The binder covers a helical surface of a four helix bundle protein from Bacteroidales, where a patch of leucine and isoleucine side chains is bordered by charged and polar residues, many of them acidic. All structures and binding outcomes here are computed, so experiments might show something different.

Target sequence: MNNAIDLAFLTVKVATLKDEKAKMIVEGASLAYNIAQVTRFRSMIVELSQICNYIVYKARITGECTQGEYDLALECQRQIEECNKQIAKHETMTMVDGISLLIDMLGNLNKK

Starting nanobody sequence: EVQLVESGGGLVQAGGSLRLSCVASGIDVEESLMAWYRQPPGNERDWVATIFGSVTVYADSVKGRFTVSRDNAKNTLYLQMNSLEPEDTATYYCWDWFNEIWGQGTLVTVSS

In silico complex, binder last:
């Protein structure tokens, strides 16, 4: 199973649990997952940018750019834009997970 | 010496599928910027798909129908073509951006 499916199953299981320690473990896994997704999309942006840089370099040297080269560069730009949207999404979830962990920790301290 | 050898072309009915192979020697496909192009009868070569690192990029005309992949152990690049249309009829070429070398091509004919 991929990480997104595994995380979804774990989240559902926590919704049925009363154990605060289990809840914090799931929140920590969610945090780790969202950080990993940011890293993955950033790595993809680097690779997409390298393709675009190579196209630009070749065009500068040759003075020409074929339609296929231009189309490839435009598609890379579109995918970079999508990667940035995903990064923003997962960075937001990282902050939510972090705050949720803090609230749970405070709740445990308040019960004492 | 860098060589690219395409295979897997043939005659297929519209709606059908084919998988093309590009066996490389003299380079590592895992570390190369590789692409599939196609040349319809009487037309110029059109860009189809590119693979570099973990990213794959597709022309709009083939998105959702074609998938590029590679088998690093066999040093082979693949193009899985599904839901083929008569407009996909072309000679398909493998291209290595870094060495600027084409394969000899493999003919795909899609009948209506």
């Amino acid at each position: 199973m991929n990480n997104a499916i595994d995380l979804a199953f774990l989240t559902v299981k926590v919704a049925t649990l009363k154990d605060e320690k289990a809840k914090m473990i799931v929140e920590g896994a969610s945090l780790a997952y969202n950080i990993a997704q940011v890293t993955r999309f950033r790595s993809m942006i680097v690779e997409l940018s390298q393709i675009c840089n190579y196209i630009v370099y070749k065009a500068r040297i040759t003075g020409e750019c074929t339609q296929g080269e231009y189309d490839l560069a435009l598609e890379c730009q579109r995918q970079i834009e999508e990667c940035n949207k995903q990064i923003a999404k997962h960075e937001t979830m990282t902050m939510v997970d972090g705050i949720s962990l803090l609230i749970d920790m405070l709740g445990n301290l308040n019960k004492k | 010496e860098v060589q690219l050898v395409e295979s897997g072309g043939g005659l297929v009915q519209a709606g059908g599928s084919l998988r093309l192979s590009c066996v490389a020697s003299g380079i590592d496909v895992e570390e190369s910027l590789m692409a599939w192009y196609r040349q319809p009868p009487g037309n110029e070569r059109d860009w189809v798909a590119t693979i570099f690192g973990s990213v794959t990029v597709y022309a709009d005309s083939v998105k959702g129908r074609f998938t590029v992949s590679r088998d690093n152990a066999k040093n082979t690049l693949y193009l899985q073509m599904n839901s083929l249309e008569p407009e996909d009829t072309a000679t398909y070429y493998c291209w290595d951006w870094f060495n600027e070398i084409w394969g000899q091509g493999t003919l795909v004919t899609v009948s209506s």

Residues are numbered sequentially along each chain, not by an antibody scheme, and every mutation is in the binder. At the start, the binder's CDR2 loop lies over target E47, L48, I51 and L72, while CDR3 reaches target Y54 and K58. CDR1 contributes L33, and framework W47 rests on target G68, D71, L72 and E75.

## Variant 1

The mutations are G to S at position 53, S to A at 54 and V to L at 57. Binder G53 grazes target E47, S54 hydrogen-bonds to it, and V57 sits against target L72, E75 and C76. When these are applied, predicted binding weakens sharply relative to the start. No reliable pose emerges. Losing the S54 hydroxyl is a plausible cost, though it is not isolated.

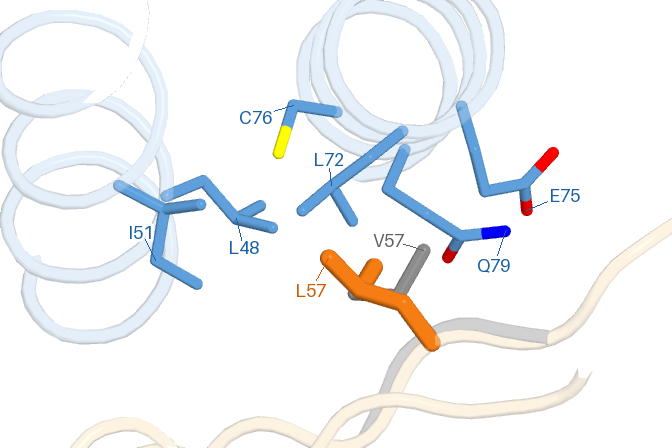
V to L at position 57 near target L72, E75 and C76, with the old side chain gray, the new one orange and target residues blue. These views use one predicted model apiece and draw its polar contacts as dashes; the text counts only contacts that most of the models share.

## Variant 2

G to P at position 53 replaces a residue that only brushes target E47. Taken alone, this variant is expected to bind far less tightly than the running best. Its placement is uncertain. Proline restricts the backbone and removes an amide hydrogen, which may distort the turn presenting binder S54 to the target.

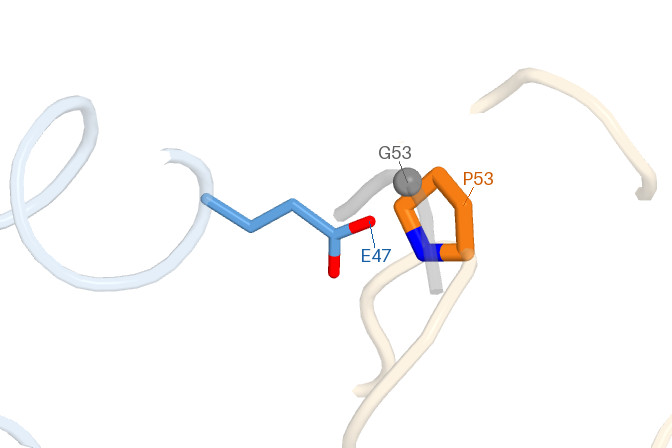
G to P at position 53 beside target E47.

## Variant 3

This variant combines F to Y at position 52, G to R at 53, V to M at 55 and W to H at 97. The old CDR2 residues together meet target M44, E47, L48, Q50 and I51, while binder W97 covers target I55, K58 and E69. According to the prediction, it binds worse than the running best. Without a dependable pose, contacts cannot say which mutation is responsible.

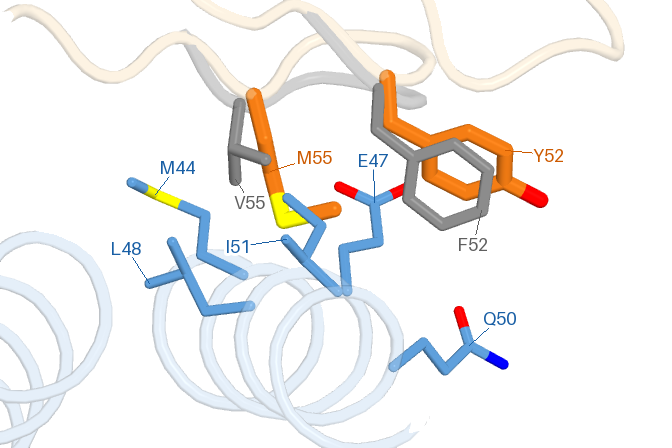
V to M at position 55 and F to Y at 52, overlaid on the earlier pose near target M44, E47 and Q50.

## Variant 4

V to H at position 57 alters the side chain resting on target L72, E75 and C76. Against the running best, the computed advantage goes to the running best by a wide margin. The variant finds no clear placement. A polar, rigid imidazole probably suits this largely hydrophobic spot poorly.

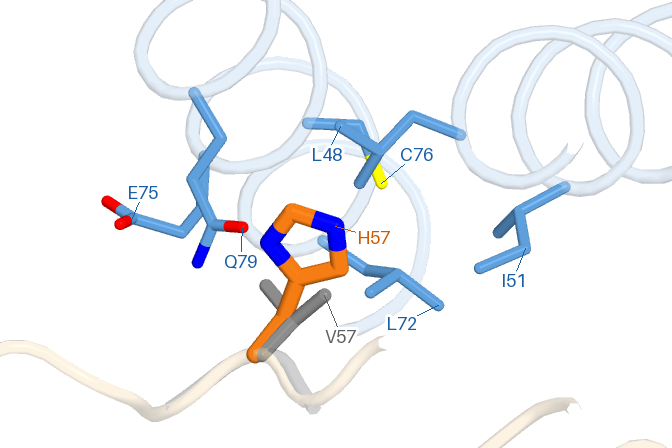
V to H at position 57, overlaid on the earlier pose among target L48, L72 and C76.

## Variant 5

V to I at position 55 enlarges a residue touching target M44, E47 and L48. The predicted binding outlook is strongly negative compared with the running best. No trustworthy pose results. Since the mutation adds just one carbon, space here may be tight.

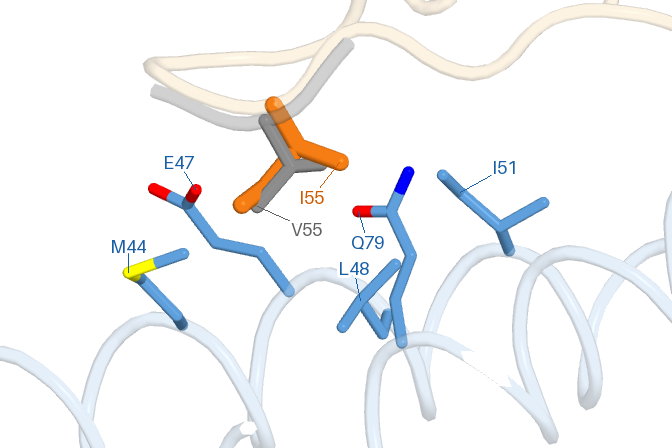
V to I at position 55 near target M44, E47 and L48.

## Variant 6

The mutations are M to L at position 34, V to I at 57 and W to Q at 97. Binder M34 has no consistent target contact, V57 meets target L72, E75 and C76, and W97 lies on target I55, K58 and E69. Binding is predicted to be stronger than that of the running best, and all three mutations are carried forward.

Binder I57 now reaches target L48, and Q97 touches target Y54 and hydrogen-bonds to E69. Binder L34 stays off the interface, and F52 loses contact with target E47. Fuller hydrophobic packing and a polar residue at the charged rim could each help.

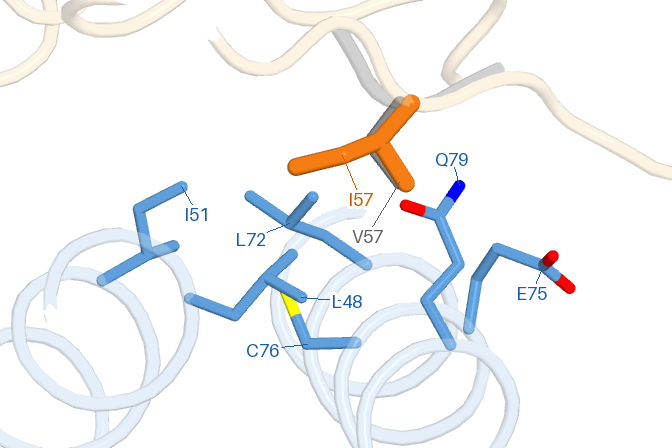
V to I at position 57 among target L48, L72 and E75.

## Variant 7

Q to E at position 97 puts a charge on the residue touching target Y54 and E69. When it is applied, modelled binding strengthens over the running best, so E97 is kept.

The glutamate forms a salt bridge and a backbone hydrogen bond with target K58, and lies against Y54, I55 and E69. Pairing with the lysine apparently outweighs both the nearby negative charge of target E69 and a lost backbone hydrogen bond between binder T56 and target Q79.

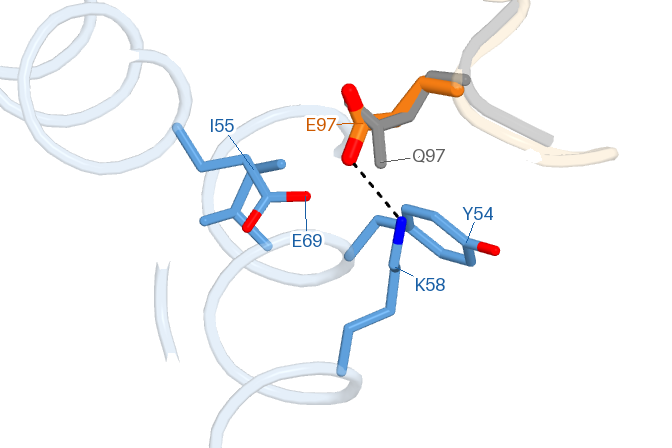
Q to E at position 97 with target Y54, I55, K58 and E69.

## Variant 8

Here I to L at position 57 joins E to H at 97 and F to E at 98. The old residues respectively occupy the pocket around target L48 and L72, pair with K58 and rest on Y54. In the model, this variant may well bind far less tightly than the running best.

Binder L57 keeps most pocket contacts, but H97 and E98 only skim the target. Binder E100 also loses its salt bridge to target K58, and binder Y37 leaves target G68. The damage therefore seems to centre on CDR3.

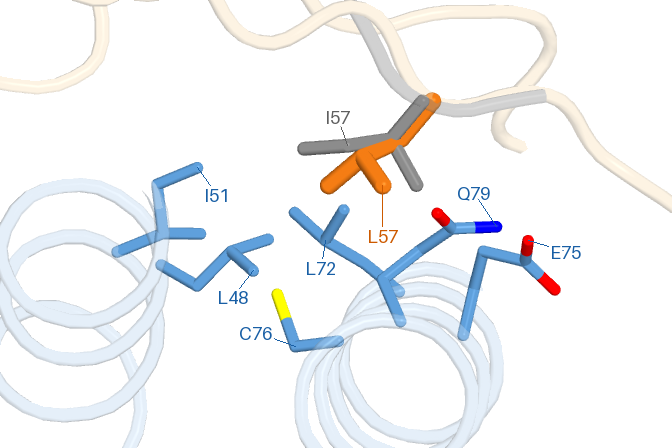
I to L at position 57 among target L48, L72 and Q79.

## Variant 9

The mutations are G to P at position 53, S to D at 54, I to Y at 57 and E to L at 97. The first two sites face target E47, the third the pocket at L72, and the last K58. The prediction has this variant binding far worse than the running best, with no settled pose. Proline was already costly alone, aspartate may repel target E47, and leucine cannot form the salt bridge.

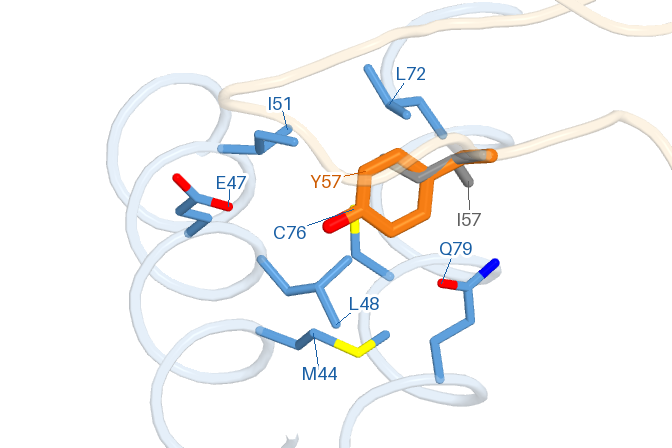
I to Y at position 57, overlaid on the earlier pose near target L48, L72 and C76.

## Variant 10

This variant carries L to F at position 33, F to I at 52 and F to D at 98. Binder L33 and F52 share target I51, F52 also meets Q50, and binder F98 lies on target Y54. In predicted binding, the running best has a large advantage. The pose is unresolved, but reshaping two hydrophobic contacts and putting a charge at a third may spoil the fit along this helix.

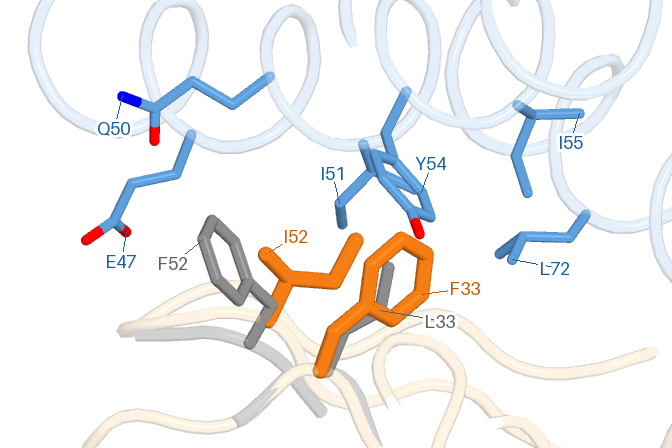
F to I at position 52 and L to F at 33, overlaid on the earlier pose near target Q50, I51 and Y54.

## Variant 11

The mutations are F to I at position 52, G to S at 53, I to N at 57 and E to Q at 97. The old residues' partners include target I51, E47, L72 and K58, respectively. The computed outlook is much poorer than for the running best.

The nanobody adopts a different pose, with binder I52 and S53 at target E75, N57 at target G68, and Q97 at target E47 and I51. Weakening both the hydrophobic and the charged anchors may leave too little to hold the original orientation.

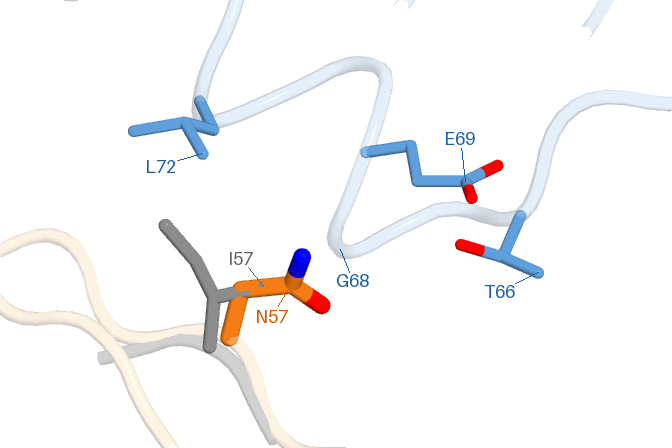
I to N at position 57 near target G68, E69 and L72, with the old binder overlaid on the new pose.

## Variant 12

L to R at position 33 changes the CDR1 residue lying on target I51. Its modelled binding is far weaker than that of the running best. No convincing pose is found, possibly because a long, charged side chain is hard to bury against an isoleucine.

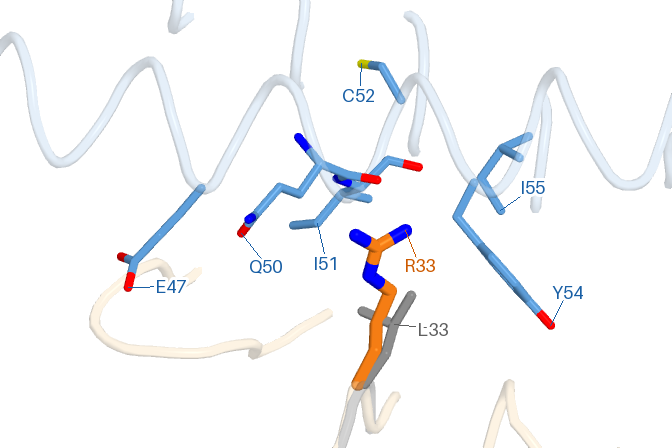
L to R at position 33, overlaid on the earlier pose near target I51, Y54 and I55.

## Variant 13

E to G at position 100 removes a side chain salt-bridged to target K58. With this mutation, predicted binding stays about unchanged, and the running best is retained. Binder G100 makes no lasting target contact. The bridge may be dispensable because binder E97 remains available to the same lysine.

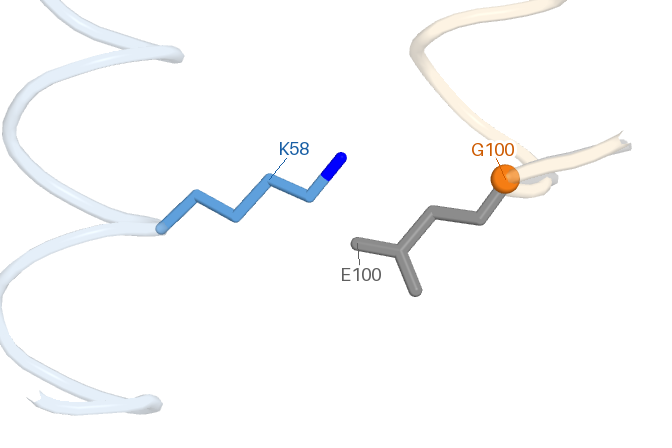
E to G at position 100 beside target K58.

## Variant 14

S to K at position 54, F to L at 98 and E to S at 100 alter partners of target E47, Y54 and K58, respectively. This variant is expected to bind much less tightly than the running best.

Binder K54 keeps only the backbone hydrogen bond to target E47, forming no salt bridge despite the opposite charges. Binder L98 still touches target Y54, and S100 hydrogen-bonds to target K58. Since position 100 tolerated glycine, the lost hydroxyl at 54 or ring at 98 is the likelier cause.

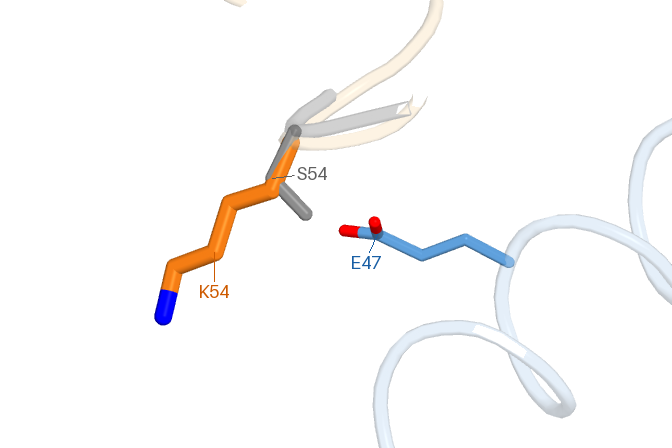
S to K at position 54 beside target E47.

## Variant 15

The mutations are F to Y at position 52, S to Q at 54, V to I at 55 and E to F at 97. The old CDR2 residues contact the target helix between M44 and I51, while binder E97 pairs with target K58. According to the prediction, binding is far worse than for the running best.

Binder Y52 and Q54 gain hydrogen bonds to target Q50 and S43, respectively. However, F97 lacks the salt bridge, binder I55 loses target E47, and binder Y37, W47 and I57 shed contacts. Isoleucine at 55, harmful alone earlier, is a reasonable suspect.

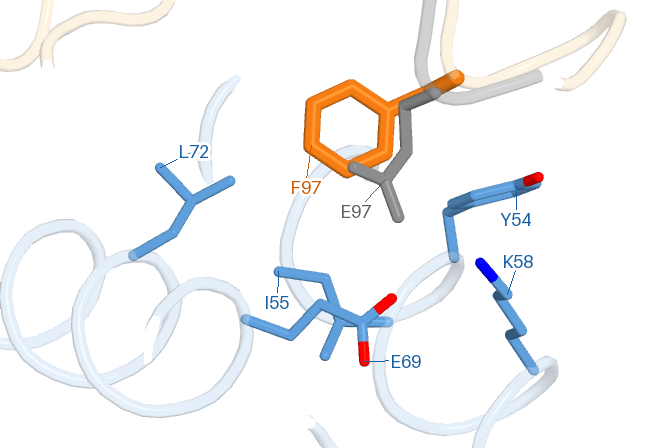
E to F at position 97 near target Y54, K58 and L72.

## Variant 16

F to W at position 52 accompanies S to T at 54 and E to Y at 97. The first site touches target Q50 and I51, the second E47, and the third K58 and its neighbours. The predicted comparison is roughly a tie, and the running best stays.

Binder W52 hydrogen-bonds to target Q50, and T54 preserves the hydrogen bonds to target E47. Binder Y97 gives up target K58 but contacts Y54 and L72. Gains in CDR2 may offset the missing salt bridge.

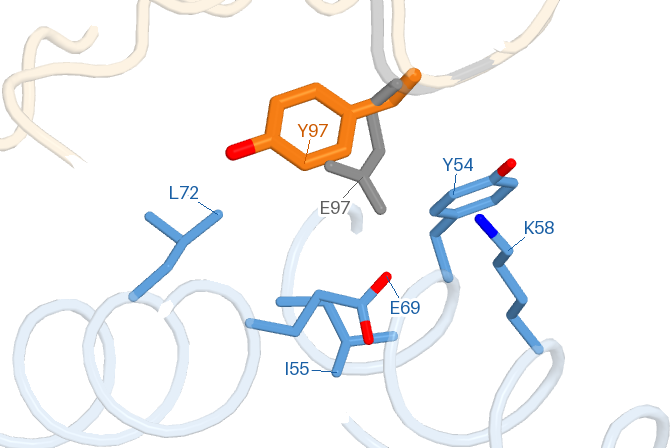
E to Y at position 97 near target Y54, K58 and L72.

## Variant 17

The mutations are F to Y at position 52, G to I at 53, I to L at 57 and Y to F at 58. Binder F52 meets target Q50 and I51, I57 fills the pocket at target L72, and G53 and Y58 graze target E47 and E75, respectively. The predicted outlook is positive against the running best, and all four are kept.

Binder Y52 hydrogen-bonds to target Q50 and, with I53, presses against target E47. Backbone hydrogen bonds form between binder V55 and target E47, and between binder T56 and target Q79. Contacts at 57 and 58 are unchanged, while binder E97 loses target I55. A better seated CDR2 is the likely explanation, though no single mutation can take the credit.

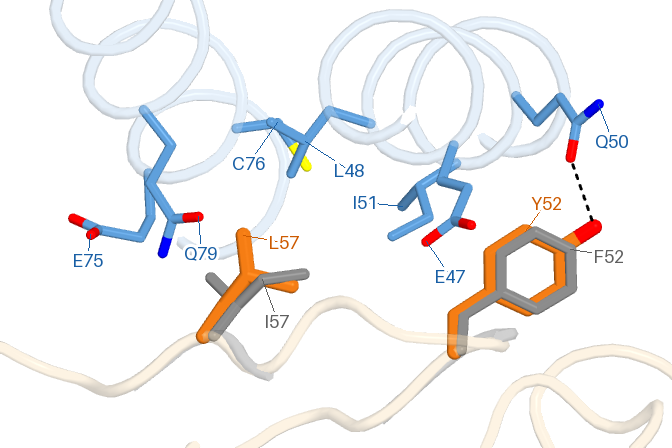
I to L at position 57 and F to Y at 52 with target E47, L48, Q50 and Q79.

## The overall best design

Variant 17 is the overall best and is predicted to bind far better than the start. It differs from the start in carrying L34, Y52, I53, L57, F58 and E97.

Final sequence: EVQLVESGGGLVQAGGSLRLSCVASGIDVEESLLAWYRQPPGNERDWVATIYISVTLFADSVKGRFTVSRDNAKNTLYLQMNSLEPEDTATYYCWDEFNEIWGQGTLVTVSS

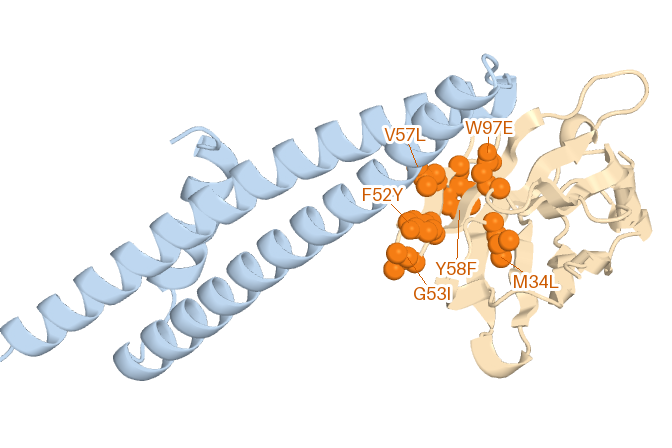
The final complex, with the target pale blue, the binder pale orange and side chains that differ from the start as orange spheres.

The predictions favor aliphatic side chains over the target's hydrophobic centre: binder L33 on target I51, valine at 55 against target M44 and L48, and isoleucine or leucine at 57 between target L48 and L72. Binder W47 and T50 also cover target L72, but were never varied.

Around that centre, they favor an aromatic hydrogen-bond donor at binder 52 for target Q50, a small hydroxyl side chain at 54 for target E47, and glutamate at 97 for target K58. Phenylalanine at 98 seems worth keeping against target Y54, while binder E100 appears dispensable. The preferences at 52, 54 and 98 rest only on combined mutations.

The clearest things to avoid, each predicted to be very costly alone, are arginine at binder position 33, proline at 53, isoleucine at 55 and histidine at 57.